The target is the very short patch repair endonuclease from Roseobacteraceae.

Target sequence: MADPLTPEQRKKVMRSNKGKNTKLELAVRKGLYARGLRYRLHGSGALGSPDLVFKKRRVVVFIHGCFWHQHPGCPKAAKVAQGREPKWAVKFKDNVARDKKNIEAALAAGFRVAVVWECAIEQKRKSSDKREATLDFLAEWITNRADRKIIEIG

Starting nanobody, numbered sequentially along its chain: DVQLVESGGGLVQPGGSLRLSCAASGRTSKFASYGWFRQAPGKAREFVVAINFLGNTYDAVSLEGRFTISRDNAKNTVYLQINSLRPEDTAVYYCASDLYPESSKLREPSGYDYWGQGTLVTVSS

Predicted structure:
């Protein structure tokens, strides 16, 4: 329910979300590494601070938790979109705006951009098929020169 | 390139149901996204539903969940199930395809490179 969080509870929620984002990033990193791809981590602000950078192939990858980055139309973001989490609404609106600016920075720097949503890589039993399909496509798109500059998987 | 052929349109009674099919051929891909759009006489083409290669679906909230998309990759076919049909659902229904996922554009005609010729659905008033 929408009870107010104490400062200590809020800190715990923020720590838990940070750990989840690390697990998502690790899953994508391991999957791409297993497919023969090599990358640099955590690109500069000039590239929009992406999670992964493929310099030779000029690709950046952003890995987004669906709740914190407000994946449109996703069940994980529904409560905020419905106005049922007002204290988070401002934070998440800022996150969405920042995400847009980061993507624009990478494109302006001449990079192709992939956004990988949590729902495309999560570890639930049904999600294991989605994870592998996501990683197959992502690896193929990174490796092969393509005219499409932006993809979003999720 | 990709060819899309819709079928299954026709005349139906209000409250009825209808299933449209979209057969894809040519340079298809298991990574393709598909969308259904419709255009009523005198109106702009509007988004109905979409499905990406992961099986995630996106629908127009205003359609109240009466429209369900599904896909059969073995047959390269996409389906639109329309339930509780209303006279305002009368329109030409178009299937569309895009070979590169971009979920932020699945609700827009500009997000799709290939289009079928459409199939007419008429709901008697």
């Amino acid at each position: 329910m929408a009870d107010p969080l104490t400062p200590e509870q809020r800190k715990k929620v923020m720590r838990s979300n940070k750990g989840k984002n690390t697990k998502l990033e690790l899953a994508v990193r391991k999957g791409l590494y297993a497919r023969g791809l090599r990358y640099r981590l955590h690109g500069s602000g000039a590239l929009g601070s992406p999670d992964l950078v493929f310099k030779k192939r000029r690709v950046v990858v952003f890995i987004h938790g669906c709740f914190w980055h407000q994946h449109p139309g996703c069940p994980k973001a529904a409560k905020v979109a419905q106005g049922r989490e007002p204290k988070w609404a401002v934070k998440f609106k800022d996150n969405v705006a920042r995400d847009k600016k980061n993507i624009e920075a990478a494109l302006a720097a001449g990079f192709r951009v992939a956004v990988v949503w949590e729902c495309a890589i999560e570890q639930k039993r049904k999600s294991s098929d989605k994870r592998e399909a996501t990683l197959d496509f992502l690896a193929e798109w990174i490796t092969n020169r393509a005219d499409r500059k932006i993809i979003e998987i999720g | 390139d990709v060819q899309l052929v819709e079928s299954g349109g026709g005349l139906v009674q209000p409250g009825g149901s209808l299933r449209l099919s979209c057969a894809a051929s040519g340079r298809t891909s298991k990574f393709a996204s598909y969308g259904w759009f419709r255009q009523a006489p005198g109106k702009a083409r509007e988004f109905v539903v979409a499905i990406n290669f992961l099986g995630n679906t996106y629908d127009a909230v205003s359609l109240e969940g009466r429209f369900t998309i599904s896909r059969d990759n073995a047959k390269n076919t996409v389906y639109l199930q329309i339930n509780s049909l209303r006279p305002e659902d009368t329109a030409v229904y178009y299937c569309a395809s895009d070979l590169y996922p971009e979920s932020s554009k699945l609700r827009e005609p500009s997000g799709y490179d290939y289009w079928g010729q459409g199939t007419l659905v008429t709901v008697s008033s």

All structures and binding outcomes here are computed predictions, not measurements.

## Candidate 1: L54F

Problem: The starting nanobody is the first baseline. Its Leu54, in CDR2, rests against the target's Ala120 and Lys130. How does the replacement L54F fare?

Solution: It is predicted to bind far more weakly, and the baseline stands. No reliable pose emerges, so contacts cannot explain the result. A rigid aromatic ring may simply be too bulky for this site.

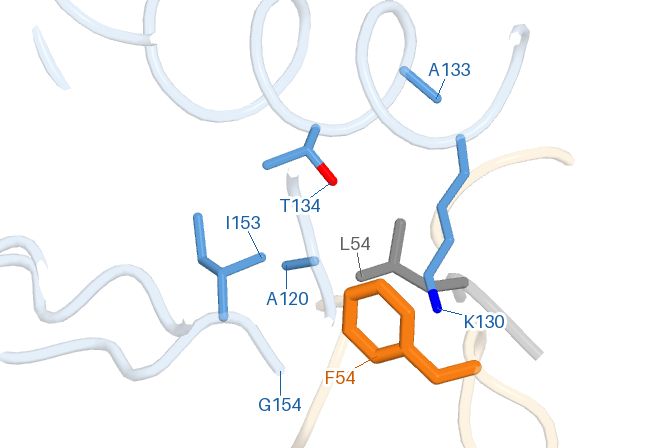
L54F near target Ala120, Lys130 and Ile153, with the old side chain gray, the new one orange and target residues blue. Each close-up shows one of several predicted models, with close polar atoms joined by dashes; some don't hold up in repeat predictions, and the text doesn't count them.

## Candidate 2: D98H/D113Y

Problem: Asp98 and Asp113, in the binder's CDR3, each form a salt bridge with target Arg148. What follows from D98H/D113Y?

Solution: The pair underperforms in silico and is dropped. His98 hydrogen-bonds to Arg148, while Tyr113 finds no lasting partner. Binder Pro101 and Ser104 also lose backbone hydrogen bonds to target Glu152. Removing negative charge around the arginine is a likely cost, though neither replacement can be blamed alone.

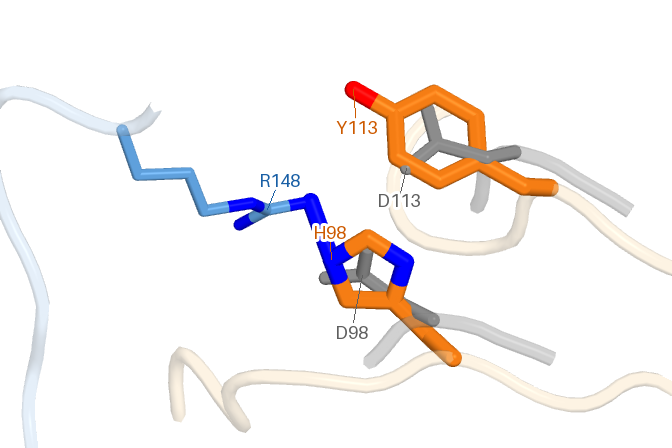
D98H/D113Y with target Arg148.

## Candidate 3: E102N

Problem: Glu102, in the binder's CDR3, also forms a salt bridge with target Arg148. What does E102N do?

Solution: It is predicted to bind more tightly and becomes the baseline. Asn102 gives up the salt bridge and makes a backbone-to-backbone hydrogen bond with Glu152, on a target strand, while binder Pro101 gains packing against target Ile153. A shorter, neutral side chain plausibly lets the loop settle beside the acidic Glu152.

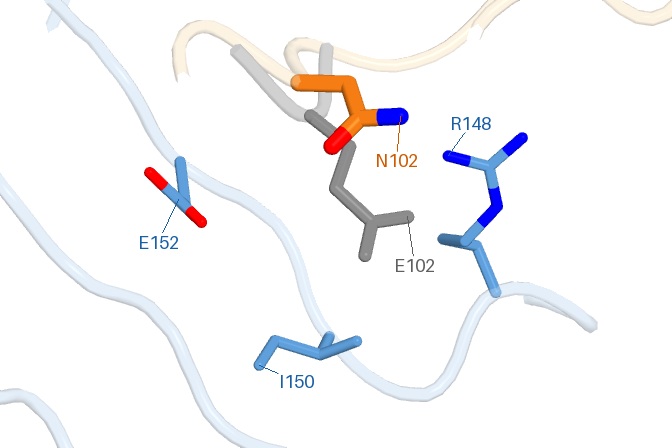
E102N beside target Arg148, Ile150 and Glu152.

## Candidate 4: P101R

Problem: The binder's Pro101, in CDR3, lies against target Phe137 and Ile153, and its backbone pairs with that of Glu152. How does P101R compare?

Solution: It is predicted to destabilize the complex severely and is discarded. The binder cannot be placed with confidence, so any reason is tentative, but a long, charged side chain seems a poor substitute for a compact ring on a hydrophobic surface.

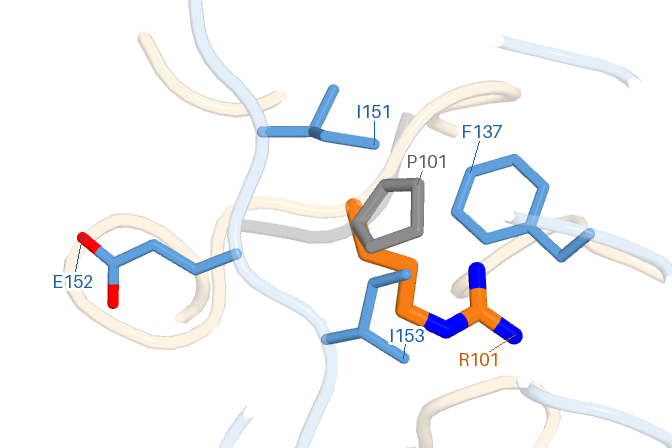
P101R with target Phe137, Glu152 and Ile153.

## Candidate 5: L54Q

Problem: In the baseline, binder Leu54 touches target Ala120, Lys130 and Gly154. What is the effect of the polar replacement L54Q?

Solution: It is inferior by the score, so leucine stays. Gln54 still leans on Lys130 and hydrogen-bonds to target Thr134 and the backbones of Ala120 and Lys130. Elsewhere, binder Phe31 and Ser103 gain contacts, but Asn52 and Asn56 lose their hydrogen bonds to target Gly154. The new polar bonds probably fail to repay the lost nonpolar packing and CDR2 anchoring.

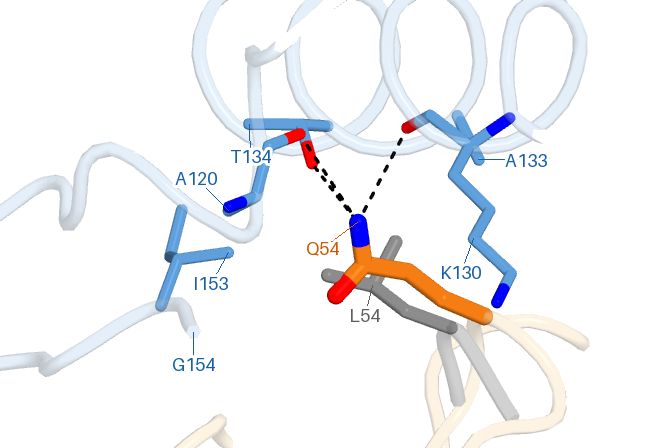
L54Q among target Ala120, Lys130, Thr134 and Gly154.

## Candidate 6: F31M/D113F

Problem: Phe31, in the binder's CDR1, contacts target Phe137, and binder Asp113 pairs with target Arg148. How does F31M/D113F perform?

Solution: It underperforms greatly in silico and is set aside. There is no trustworthy pose to inspect. Losing an aromatic contact, a salt bridge or both could be responsible.

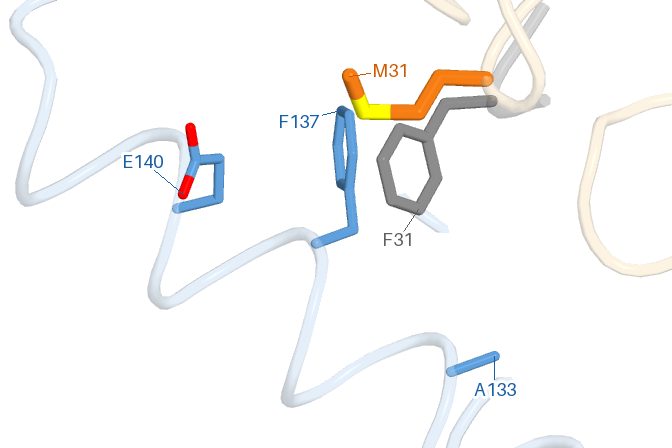
F31M near target Ala133, Phe137 and Glu140.

## Candidate 7: F31V/P101I

Problem: Binder Phe31 and Pro101 both meet target Phe137, and the proline also engages target Glu152 and Ile153. What happens with F31V/P101I?

Solution: Predicted binding is much weaker, leaving the baseline unchanged. The computed pose is too uncertain to supply contacts. Both new residues are hydrophobic, which suggests that shape matters as well at one or both positions.

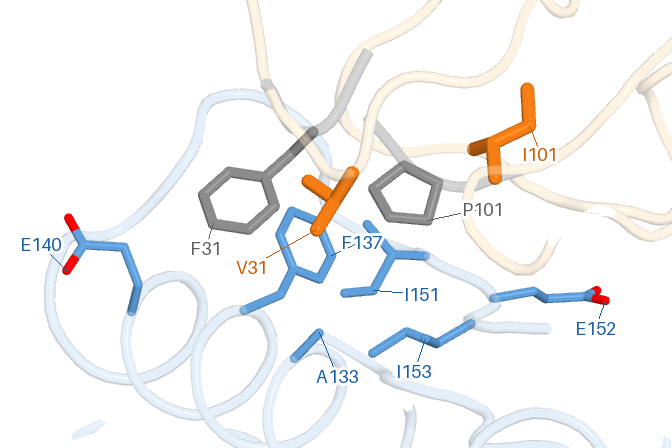
F31V/P101I with target Phe137, Glu140, Glu152 and Ile153.

## Candidate 8: S103K

Problem: Ser103, in the binder's CDR3, hydrogen-bonds to target His71 and Glu152, pairs with the Glu152 backbone and touches Gly154. What comes of S103K?

Solution: The replacement is predicted to be very harmful and is rejected. Lys103 bonds to His71 and the backbone of target Pro72 but leaves Glu152 and Gly154. Binder Asn56, Tyr58 and Pro101 lose contacts too. The long side chain may push the loop away from the target strand.

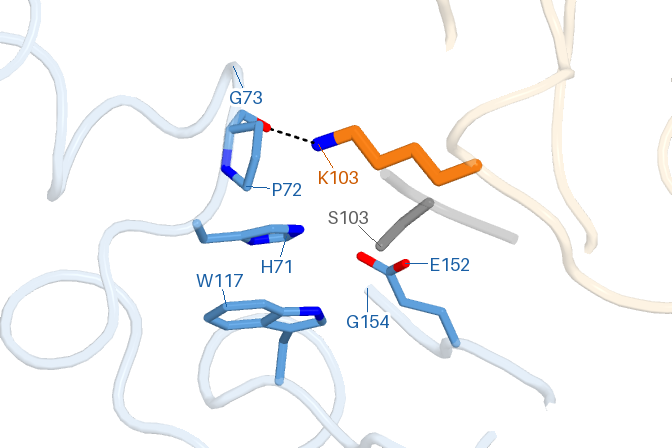
S103K among target His71, Pro72, Glu152 and Gly154.

## Candidate 9: P101L

Problem: Binder Pro101 combines packing against target Phe137 and Ile153 with a backbone bond to Glu152. Where does P101L rank?

Solution: It is inferior to the baseline by the score, and proline remains. Leu101 only grazes target Arg148, and binder Asn102 loses its backbone bond to Glu152, although binder Phe31 and Tyr100 gain some packing. Proline's ring probably shapes the loop to fit the strand in a way leucine cannot.

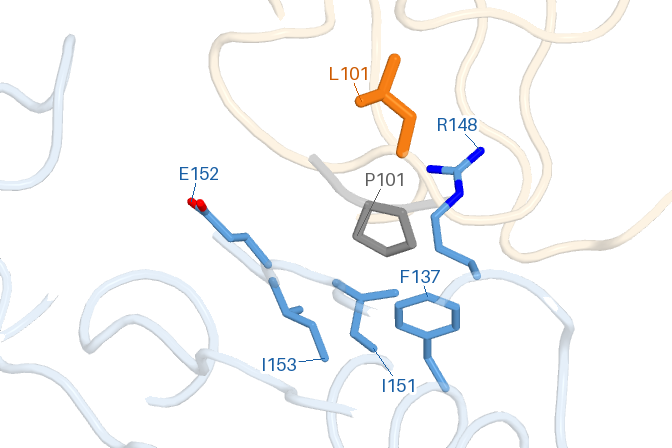
P101L with target Phe137, Arg148, Glu152 and Ile153.

## Candidate 10: L54M/Y100I

Problem: Binder Leu54 touches target Ala120, Lys130 and Gly154. Tyr100, in CDR3, lies against target Trp141, Ala146, Arg148 and Ile151 and hydrogen-bonds to Asp147. How does L54M/Y100I fare?

Solution: The pair is predicted to destabilize the complex greatly and is not kept. Met54 retains leucine's partners and adds target Ile153. Ile100 touches Asp147, Arg148 and Ile151 but loses Trp141, Ala146 and the hydrogen bond. The missing tyrosine is a plausible cause, yet binder Asn56 also loses its bond to Gly154, and methionine cannot be cleared.

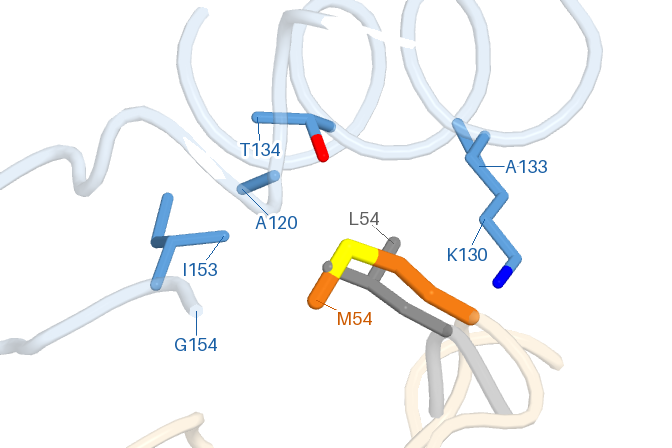
L54M near target Ala120, Lys130, Ile153 and Gly154.

## Candidate 11: F53L

Problem: Phe53, in the binder's CDR2, sits on target Ala133, Phe137 and Ile153. What does F53L change?

Solution: The candidate is predicted to bind more weakly, so phenylalanine stays. Leu53 reaches only Phe137, and binder Asn56, Tyr58 and Asn102 lose contacts. The larger ring seems necessary to span the patch between the target's helix and strand.

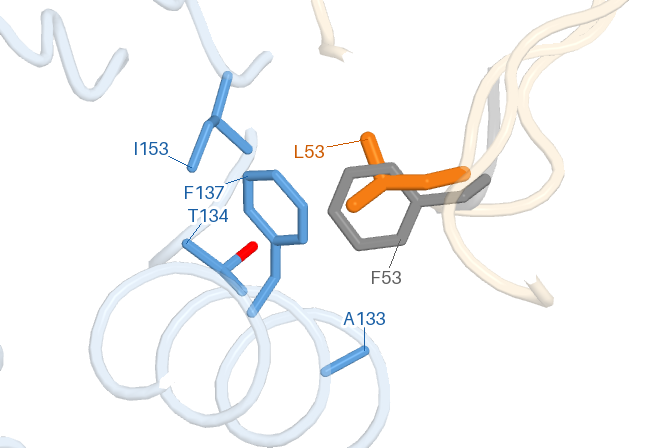
F53L with target Ala133, Thr134, Phe137 and Ile153.

## Candidate 12: F31Y

Problem: Binder Phe31 rests against target Phe137. What results when F31Y adds a hydroxyl to its ring?

Solution: This candidate outperforms the baseline in silico and replaces it. Tyr31 keeps the Phe137 contact, while binder Ser103 trades a hydrogen bond with target Glu152 for one with Trp117. These contacts do not clearly explain the gain, though the hydroxyl may benefit from the nearby target Glu140.

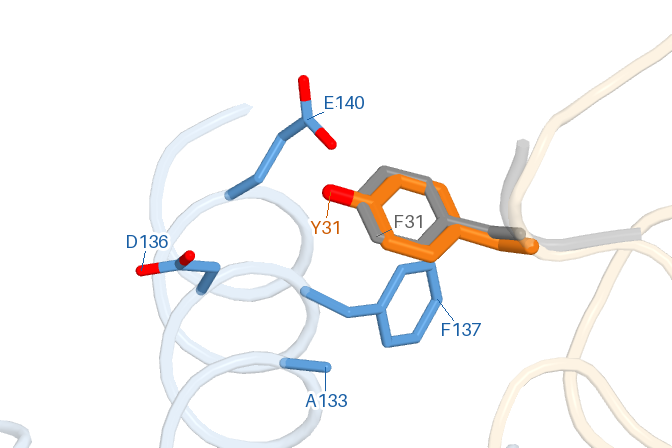
F31Y beside target Asp136, Phe137 and Glu140.

## Candidate 13: S103H

Problem: Binder Ser103 now hydrogen-bonds to target His71, Trp117 and the Glu152 backbone, and touches Gly154. How does S103H compare?

Solution: It is far inferior by the score, and serine is retained. His103 bonds to His71 and the target's Pro72 backbone and presses against His71 and Glu152. However, neither it nor binder Asn102 keeps the backbone pairing with Glu152. As with lysine, extra bulk appears to displace the loop.

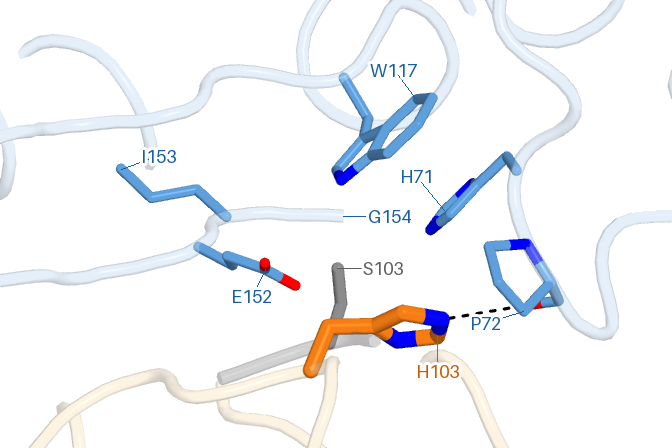
S103H among target His71, Pro72, Trp117 and Glu152.

## Candidate 14: L54I/E108D

Problem: Binder Leu54 currently contacts target Ala120 and Lys130, whereas Glu108, in CDR3, has no persistent target partner. What is the effect of L54I/E108D?

Solution: The pair is predicted to stabilize the complex, and both replacements enter the baseline. Ile54 keeps leucine's contacts and adds target Gly154, Asp108 still makes no regular contact, and binder Ser103 loses its bond to target Trp117. Isoleucine's branching may fit the site better, but this comparison alone cannot divide the credit.

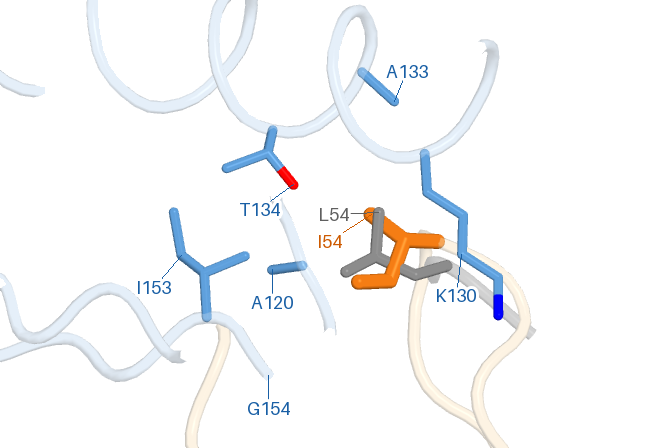
L54I near target Ala120, Lys130 and Gly154.

## Candidate 15: Y100Q/S103K

Problem: Binder Tyr100 lies against target Ala146, Arg148 and Ile151, while binder Ser103 engages target His71, Glu152 and Gly154. What follows from Y100Q/S103K?

Solution: Much weaker binding is predicted, and the baseline holds. Gln100 makes only a backbone hydrogen bond to Arg148, and Lys103 just brushes target Ile150 and Glu152. Binder Pro101 and Asn102 lose their pairing with Glu152, suggesting that the loop slips off the strand. S103K is very harmful alone in the earlier prediction, so the role of Y100Q is unclear.

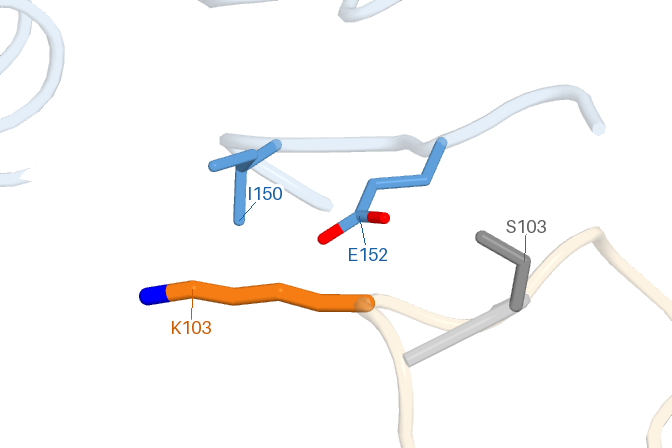
S103K near target Ile150 and Glu152, with the old binder superimposed on the new pose.

## Candidate 16: N52H/N102V

Problem: Asn52, in the binder's CDR2, hydrogen-bonds to the backbone of target Gly154, and binder Asn102 pairs with the backbone of target Glu152. How does N52H/N102V perform?

Solution: It underperforms in silico and is dropped. His52 bonds to the Glu152 and Gly154 backbones and touches target Ile153. Val102 rests against target Ile150 and Glu152 without the backbone pairing. Binder Tyr31 and Tyr100 gain contacts, but Phe53, Asn56 and Tyr58 lose packing. The losses presumably outweigh the gains, with either replacement possibly responsible.

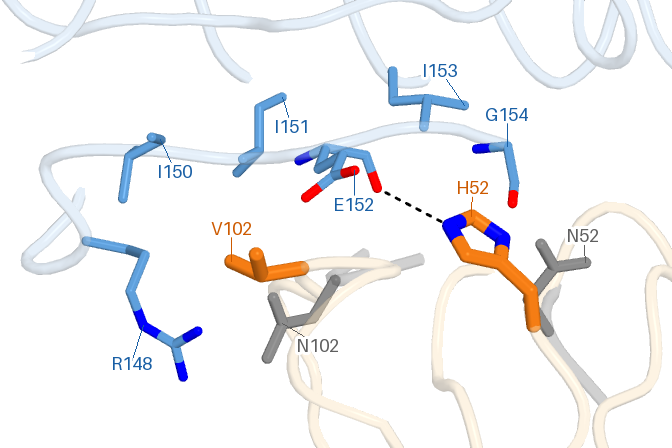
N52H/N102V with target Ile150, Glu152, Ile153 and Gly154.

## Candidate 17: S103Y

Problem: Binder Ser103 bonds to target His71 and the Glu152 backbone and sits against Gly154. What does S103Y do?

Solution: It is predicted to be strongly harmful and is discarded. Tyr103 keeps the backbone pairing, bonds to the target's Pro72 backbone and contacts His71, Pro72, Glu152 and Gly154. The His71 hydrogen bond disappears, as does packing by binder Tyr58 and Ser104 against target Gly73 and Pro72, respectively. The contacts only partly explain so large a drop, but crowding would fit lysine, histidine and tyrosine alike.

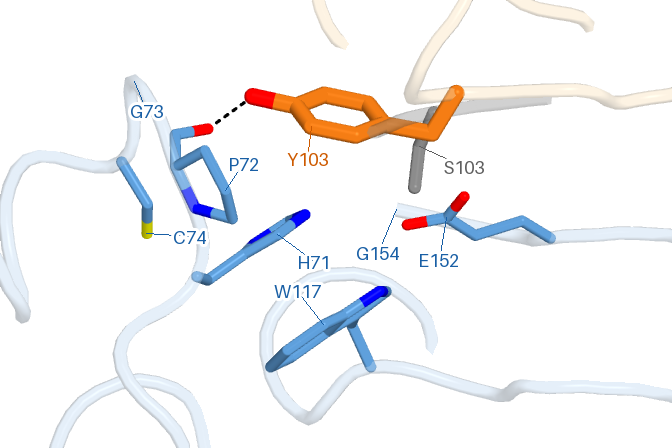
S103Y among target His71, Pro72, Gly73, Glu152 and Gly154.

## Candidate 18: I54L

Problem: Binder Ile54 touches target Ala120, Lys130 and Gly154. What happens when I54L restores leucine while binder Asp108 stays?

Solution: The reversal is inferior by the score, so isoleucine remains. Leu54 contacts Ala120 and Lys130 but misses Gly154. This comparison isolates position 54 and supports a benefit from isoleucine itself, probably through a closer fit against the end of the target chain.

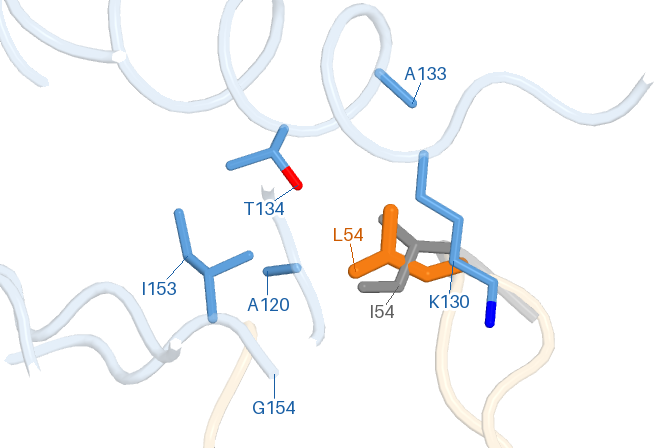
I54L beside target Ala120, Lys130 and Gly154.

## What the predictions favor

The best design carries F31Y/L54I/E102N/E108D. It far outperforms the starting nanobody in silico, and its interface is predicted with confidence.

Final sequence: DVQLVESGGGLVQPGGSLRLSCAASGRTSKYASYGWFRQAPGKAREFVVAINFIGNTYDAVSLEGRFTISRDNAKNTVYLQINSLRPEDTAVYYCASDLYPNSSKLRDPSGYDYWGQGTLVTVSS

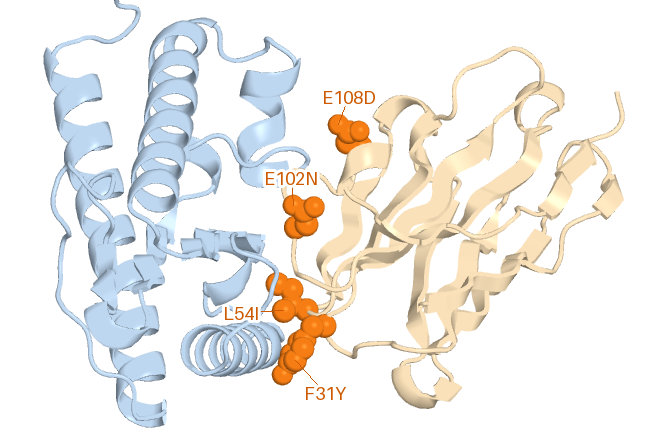
The whole final complex, with the target pale blue, the binder pale orange and side chains that differ from the start as orange spheres.

The predictions favor a CDR3 whose backbone lies along the target strand at Glu152. That arrangement is best served by proline at binder position 101, a short, neutral asparagine at 102 and a small serine at 103. Nearby, binder Asp98 and Asp113 supply negative charge for target Arg148, and Tyr100 covers target Ala146, Arg148 and Ile151, although the evidence for these binder residues comes only from combined replacements.

On the target's hydrophobic surface, the preferred binder has an aromatic Phe53 spanning Ala133, Phe137 and Ile153, and a branched, nonpolar Ile54 against Ala120, Lys130 and Gly154. Binder Tyr31 meets target Phe137 and, in the final model, hydrogen-bonds to Glu140. Binder Asn52, Asn56 and Tyr58 provide polar groups for the backbone of target Gly154, while Asp108 has no demonstrated role.

The predictions argue against bulk at binder position 103, replacing Pro101, shrinking Phe53, placing an aromatic or polar residue at 54, and removing both Asp98 and Asp113. They tend to favor a preserved fit along the target strand over new local contacts that cost neighboring residues their own.